The target was Peptidase M15A.

Target sequence: MTRLTDHFTLEELTQSETATRRRIDNTPSPAIVENLTRTAQTLEQVRALLCSRPVLVSSGYRSPALNTAVGGAANSAHMTGLAADFICPGFGSPLEICRKIAASNIPFDQLIQEGTWVHIGLAPGGQKARQQVLTANFGVGGTTYTNGIA

Starting nanobody, numbered sequentially along the chain: EVQLVESGGGVVQPGRSLRLSCAASGFDLDEQIMHWVRQAPGKGLEWIGYIKNRWAIGYNPSLKSLVTISRDDSTNTLYLQMNSLRAEDTAIYYCAKPKYYDADDGEPSYQKYWGKGTLVTVSS

Predicted complex (target, then binder):
Amino acid sequence: MTRLTDHFTLEELTQSETATRRRIDNTPSPAIVENLTRTAQTLEQVRALLCSRPVLVSSGYRSPALNTAVGGAANSAHMTGLAADFICPGFGSPLEICRKIAASNIPFDQLIQEGTWVHIGLAPGGQKARQQVLTANFGVGGTTYTNGIA
Amino acid sequence: EVQLVESGGGVVQPGRSLRLSCAASGFDLDEQIMHWVRQAPGKGLEWIGYIKNRWAIGYNPSLKSLVTISRDDSTNTLYLQMNSLRAEDTAIYYCAKPKYYDADDGEPSYQKYWGKGTLVTVSS
Repeated sequence: MTRLTDHFTLEELTQSETATRRRIDNTPSPAIVENLTRTAQTLEQVRALLCSRPVLVSSGYRSPALNTAVGGAANSAHMTGLAADFICPGFGSPLEICRKIAASNIPFDQLIQEGTWVHIGLAPGGQKARQQVLTANFGVGGTTYTNGIA
Repeated sequence: EVQLVESGGGVVQPGRSLRLSCAASGFDLDEQIMHWVRQAPGKGLEWIGYIKNRWAIGYNPSLKSLVTISRDDSTNTLYLQMNSLRAEDTAIYYCAKPKYYDADDGEPSYQKYWGKGTLVTVSS
């Protein structure tokens, strides 16, 4: 177990049942570990904002092979260690979480209300954060996105 | 390669419950977003809900109290539990899978794979 920050470990930001089952290597490079440390630091700010309730990460870093296996987008920020999908049931719904984060000073590049989870992404080093806020809409045609948290 | 096969449909009396299955092959269900959709006679498609994992399940608000989506990763099977069935729940029920679920910059992810459906008839 490698701690990146007080409450987040490398293991929990790289774990994947799919990777284990298919024997896919999901070991991050040193550059990706540096990115994951930034992501963990941002998650610490999120945790504090959410009354220090446990933040449960479902997806962090995905290697290119893992990203393909789970059907992720070709340019997913998960592949560079700059994104995390999470919930915080001790605090509230993904909607409430996203509203809290969007109103905060936490420096995110992208925040997505995914219905039943939250996606948070960071800008690559040297790039300006977009502070983009989106809502995922799931329906008969698949997934679409609208600006804002709803 | 990707195949989705629904089963468990049939004729059922109003007020009863029914569980539908969607057997998946050509991919593993874990960490994949899967959807249930239905089409009543003479009507358009109605979205029922999705599942990504045990903590990420969402429902059409109008159906939320009537349905439960689950899956069994060991048998690669998706389930739809329906309770207190009514005549208006008569429909062909489909499972569907988008090409991908992840989005950077808000790019849409359309349903790419569909099963052939299983008919549920709620009849007194």

Every structure and binding outcome here came from computation, and none was measured.

In terms of predicted binding, D28→N in CDR1 was a large step backward from the starting design. D28 had formed a salt bridge with target R22, and with the neutral amide the binder could not be placed reliably. That charge pair may have mattered in this particular background. The starting design remained the template, the best design so far and the base for the next swap.

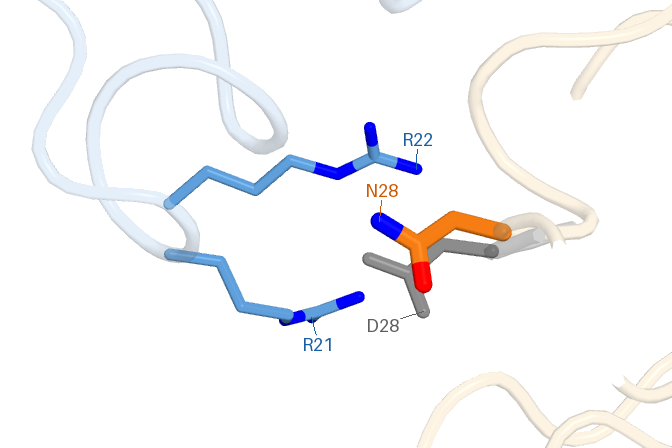
D28→N laid onto the earlier pose near target R21 and R22, with the old side chain gray, the new one orange and target residues blue. Here and below, any dashes link polar atoms that lie close in one sampled model; the text counts only contacts that most of the models share.

When E31→Y was introduced in CDR1, the modelled complex was about as tight as the template's. E31 had hydrogen-bonded to target S16 and rested against V70. The tyrosine lay against target T18 and V70, while binder Y101 lost its hydrogen bond to target R62. Added packing may have offset the lost polar contacts. The swap was not kept.

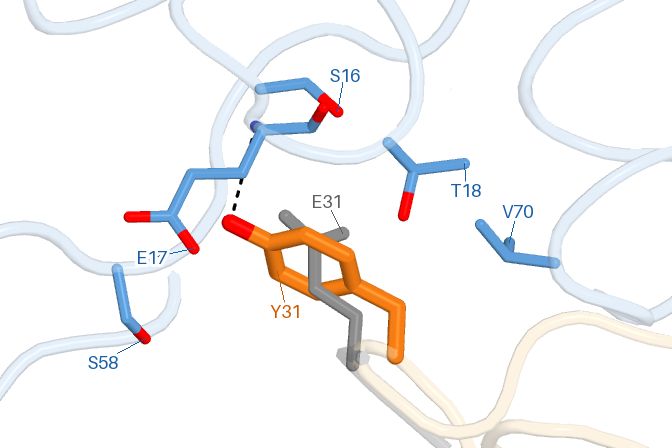
E31→Y beside target S16, T18 and V70.

The CDR3 swap G106→I was predicted to underperform the template by a wide margin. The glycine had only grazed target Q110, L134 and Y145, and the variant gave no dependable structure. The loop probably needed either the small size or the backbone freedom of glycine, which stayed.

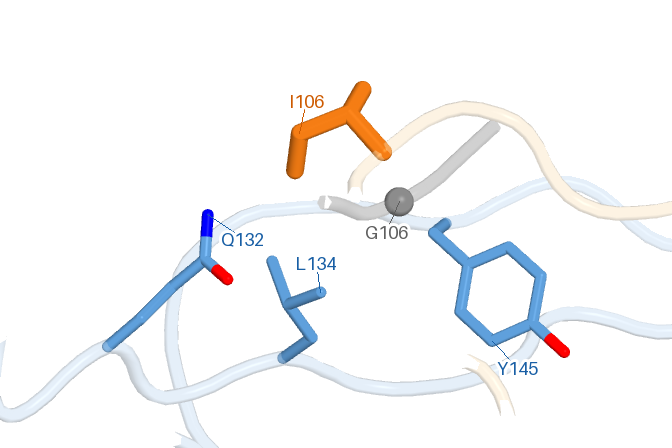
G106→I near target Q132, L134 and Y145.

D105→Y, one position earlier in CDR3, left the binder's computed hold on the target far looser. D105 had made a salt bridge with target R130, which a bulky, neutral ring could not reproduce. No convincing binding mode emerged, so that explanation remained an inference. D105 was retained.

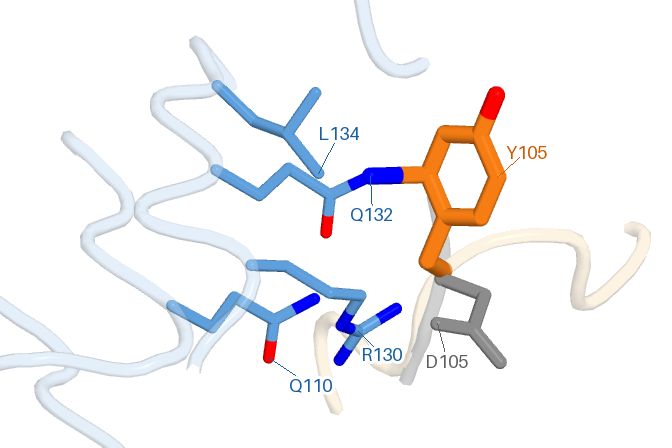
D105→Y near target Q110, R130 and Q132.

A variant with both Y101→T and D104→N in CDR3 was compared with the template, and its predicted binding was better. Y101 had leaned on target R62 and hydrogen-bonded to it. T101 instead sat against target G71, hydrogen-bonding to the backbone of V70 and G71 and pairing its own main chain with G71. Binder position 104 traded hydrogen bonds with the backbone of target S76 and A77 for one with N75, plus contact with A73.

Elsewhere, binder H35 reached target G142 and binder Q111 bonded to the backbone of target V140, while binder Y50 lost its bond to the backbone of target T116. The smaller threonine may have suited the glycine-rich target loop, but neither swap was tested alone. The pair entered the template.

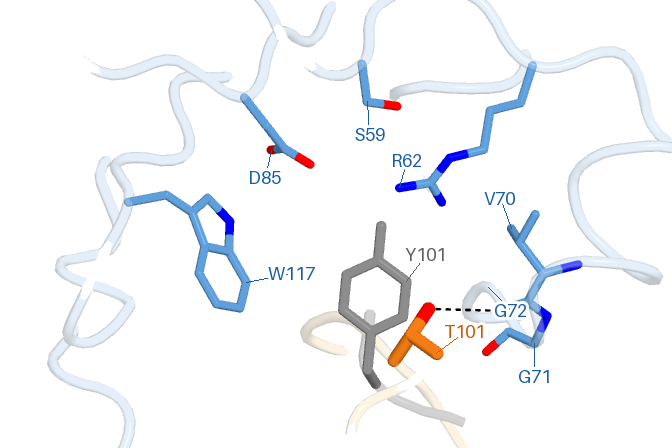
Y101→T among target R62, V70, G71 and G72.

With D28→E, the modelled complex seemed about as tightly bound as the new template. There, D28 formed salt bridges with both R21 and R22 on a target helix. The longer glutamate kept the bridge to R21 and simply lay against R22, and binder T101 lost a hydrogen bond to target G71. The extra reach brought no apparent benefit, and D28 stayed.

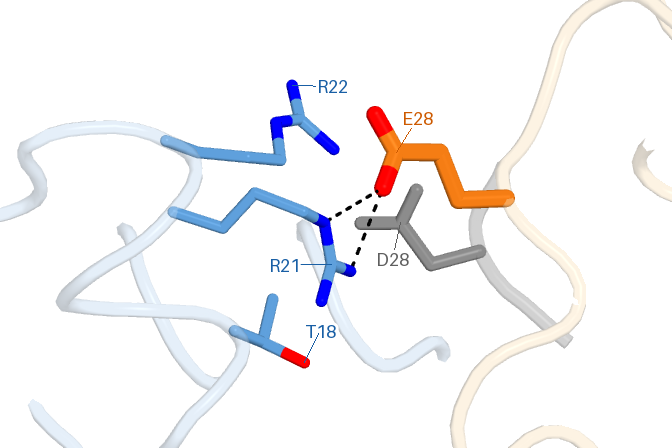
D28→E beside target T18, R21 and R22.

For predicted binding, S109→G in CDR3 was a major setback. S109 had made a backbone-to-backbone hydrogen bond with T143 in a target strand, and the variant could not be positioned with confidence. Glycine could in principle make the same bond, so the likelier cost was added flexibility in a segment that had to lie along the strand. The swap was dropped.

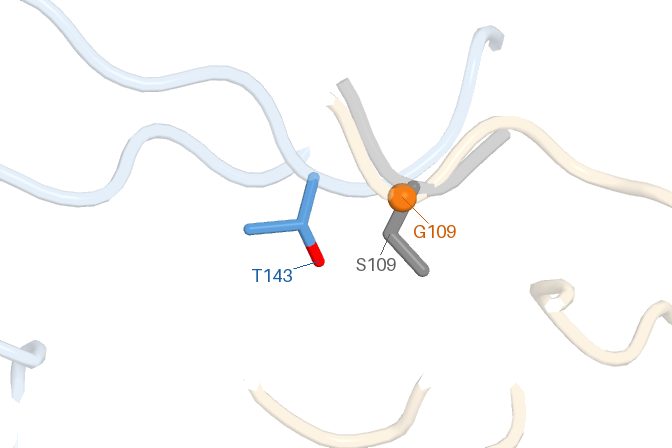
S109→G opposite target T143.

When E31→T was introduced, the computed complex was weaker. In this template, E31 hydrogen-bonded to target S16 and T18. Threonine touched target T18 and V70 but made neither bond, and binder H35 and T101 lost contacts with target G142 and G71, respectively. It was perhaps too short to replace the bonds and too small to compensate as tyrosine might have. E31 was kept.

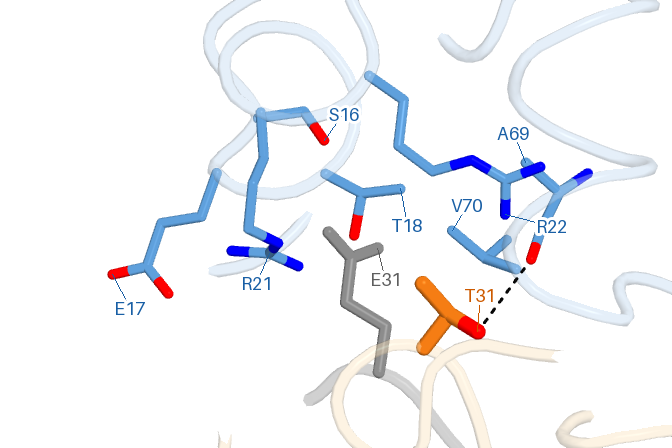
E31→T near target S16, T18 and V70.

S109→V outperformed the template in predicted binding and was carried forward. Valine kept the main-chain hydrogen bond with target T143 and added no contact of its own. Farther off, binder Y50 gained hydrogen bonds to the backbone of target E114 and T116, and binder H35 left target G142. Because β-branched residues favor an extended backbone, valine may have steadied the strand pairing, consistent with the loss predicted for glycine.

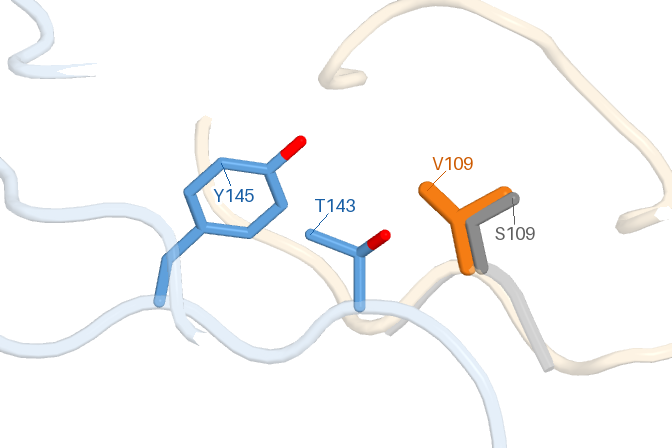
S109→V beside target T143 and Y145.

D28→N, repeated on the template now carrying T101, N104 and V109, left the binder's predicted hold tighter. N28 gave up the salt bridges with target R21 and R22 but hydrogen-bonded to R22 and stayed against it. Binder D30 gained a salt bridge with target R22 and lost an unfavorable approach to target E17, along with its hydrogen bonds to T18. Binder R54 paired with target E17, and binder Q32 met target G71.

The charges around this helix seemed to have found better partners. The same swap had fared very badly in the first step, so the altered CDR3 may have anchored the binder enough to let CDR1 rearrange. N28 joined the template.

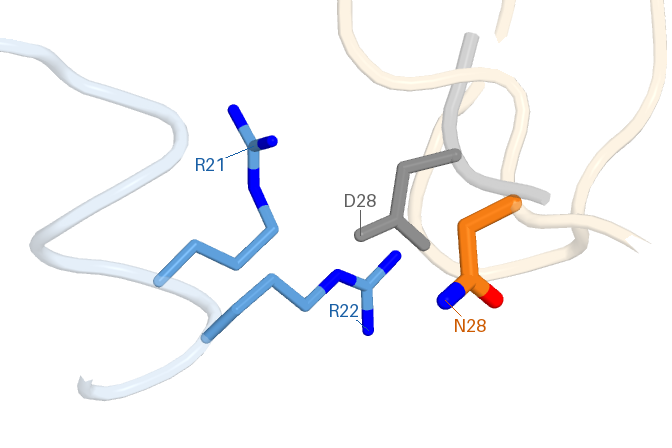
D28→N beside target R21 and R22.

The V109→I variant was set against the template, and its computed binding was roughly equivalent. Isoleucine preserved the backbone bond with target T143 and added side-chain contact with T143 and Y145, but binder A103 lost its own contact with target Y145. Packing appeared to have moved without any net benefit, and V109 stayed.

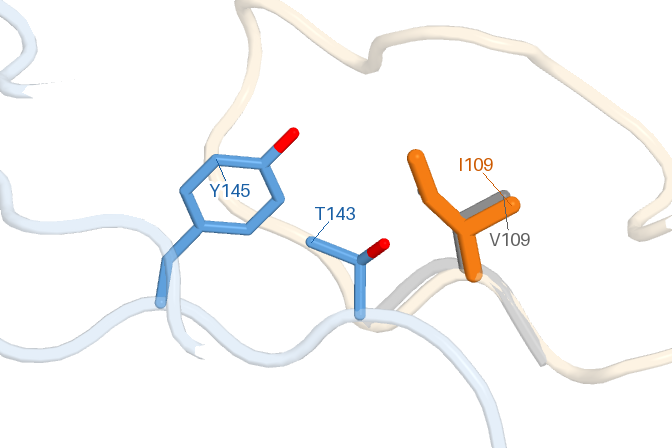
V109→I beside target T143 and Y145.

With R54→K in CDR2 and Y100→E in CDR3, the modelled complex seemed more loosely bound. Lysine kept the positive charge but lost the salt bridge with target E17 and found no stable partner. Y100 had rested on target G72 and A73, whereas glutamate only brushed that loop. Binder Q32 and I33 also came away from target G71 and F138, respectively, although binder D30 regained a hydrogen bond to target T18. Either swap could have caused the decline, and neither was kept.

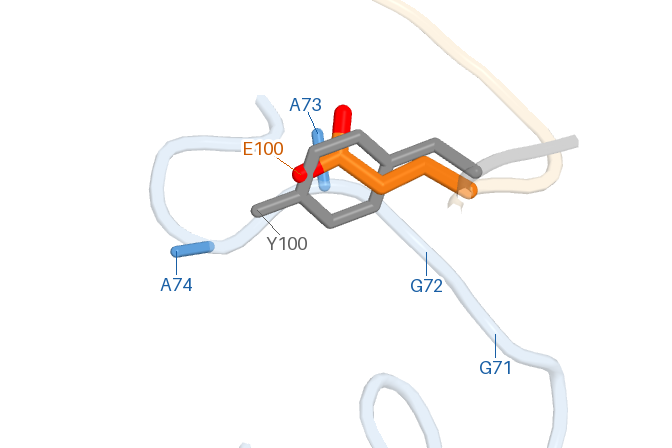
Y100→E beside target G71, G72, A73 and A74.

In terms of predicted binding, Y50→E in CDR2 fell far behind the template. Y50 had hydrogen-bonded to target T116 and pressed against F138, and no trustworthy arrangement was found for the variant. Glutamate removed the ring and probably put a charge in a partly nonpolar site. The template was unchanged.

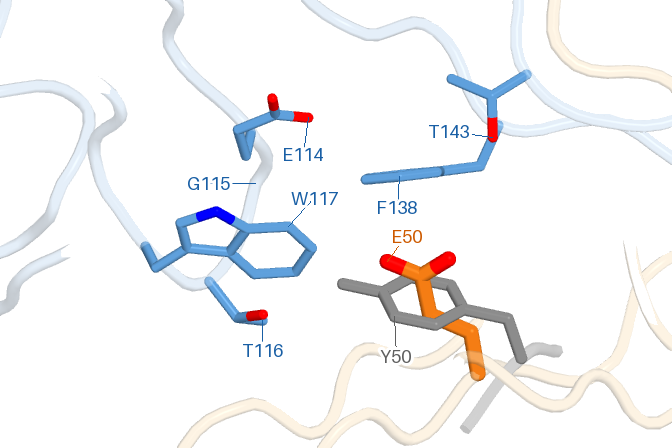
Y50→E near target E114, T116, W117 and F138.

When E31→Q was introduced, the predicted complex was far weaker. Glutamine stayed against target V70 but lost the hydrogen bond to T18. Binder Q32 left target G71, and binder W55 settled against target L56, V57 and S58, suggesting a shifted fit. The carboxylate may have been the better hydrogen-bond acceptor, but tyrosine had been tolerated in the starting design, and the contacts did not explain so large a drop. E31 remained.

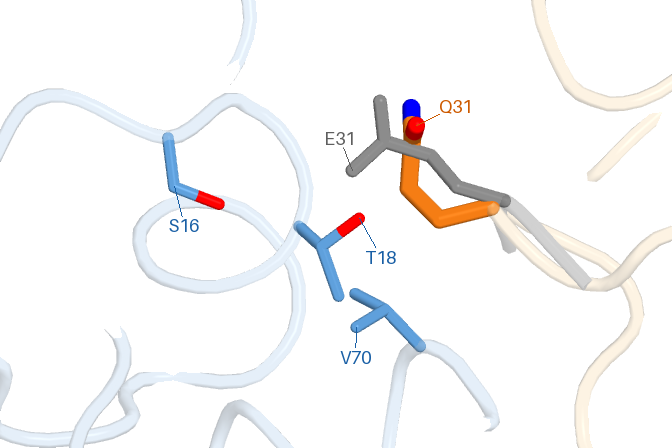
E31→Q beside target S16, T18 and V70.

Y50→A greatly underperformed the template in computed binding and was set aside. Alanine reached neither target T116 nor F138. Binder I33 also lost target F138, binder Q32 lost target G71, and binder R54 lost its salt bridge with target E17. New contacts from binder E31 and H35 did not compensate. Since alanine added no charge, the missing tyrosine was the likely common cost of both swaps at this position.

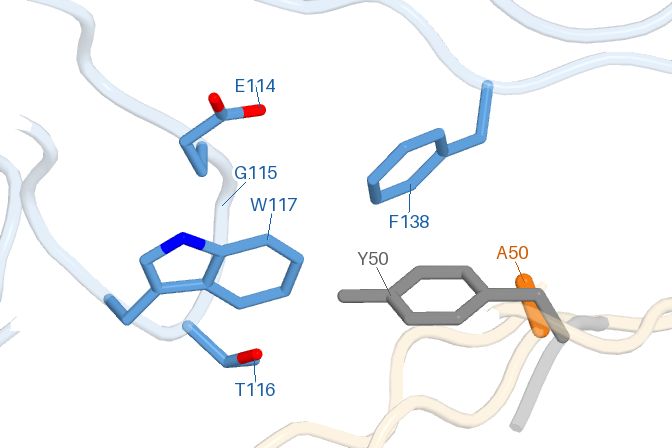
Y50→A near target T116, W117 and F138.

Y100→E together with G106→R left the expected hold on the target far looser, and no reliable complex could be modelled. The pair removed the ring that had covered target G72 and A73 and put a long, charged side chain where glycine had skirted target Q110, L134 and Y145. Both positions had featured in earlier losses, but their shares here could not be separated. Neither swap was retained.

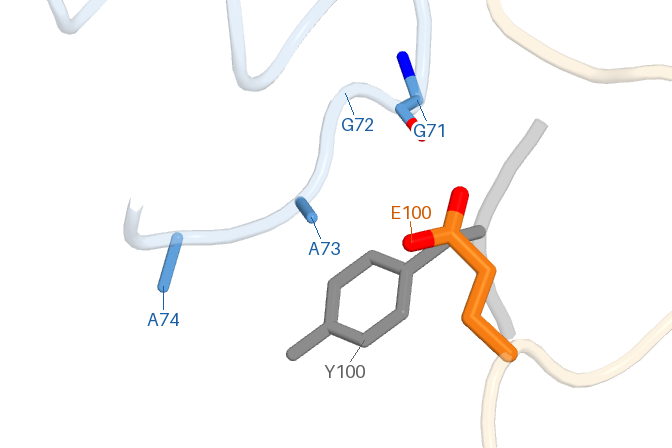
Y100→E laid onto the earlier pose near target G71, G72, A73 and A74.

The best design of the series carried D28→N, Y101→T, D104→N and S109→V. It was predicted to bind far better than the start, and its interface was modelled with confidence.

Final sequence: EVQLVESGGGVVQPGRSLRLSCAASGFNLDEQIMHWVRQAPGKGLEWIGYIKNRWAIGYNPSLKSLVTISRDDSTNTLYLQMNSLRAEDTAIYYCAKPKYTDANDGEPVYQKYWGKGTLVTVSS

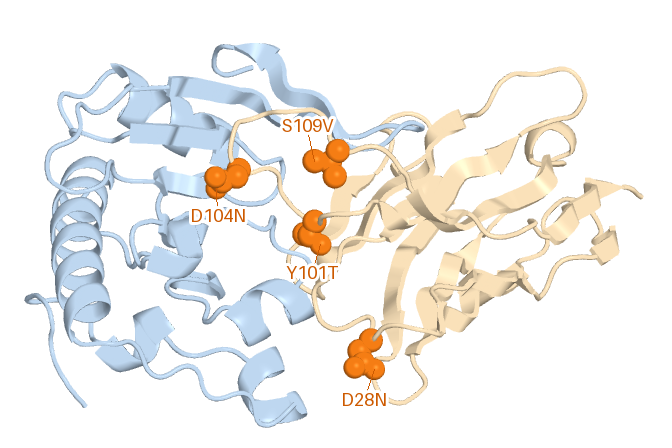
The whole final complex, with the target pale blue, the binder pale orange and side chains that differ from the start as orange spheres.

Overall, the predictions favored a CDR3 that bonded to the target's backbone: T101 against target V70 and G71 (tested only alongside N104), and a β-branched valine or isoleucine at 109 against target T143. They also favored an acid at binder 105 for target R130, glycine at binder 106, and tyrosine at binder 50 to span target T116 and F138. Binder R54 and Y100, facing target E17 and the G72–A73 loop, were best left in place, though neither was varied alone.

Beside the target helix, glutamate was favored at binder 31, matched only by tyrosine in the starting background. Asparagine was favored at binder 28 only once CDR3 had changed. The predictions argued against bulk at binder 106, glycine at 109, tyrosine at 105, threonine or glutamine at 31, and removal of the ring at 50.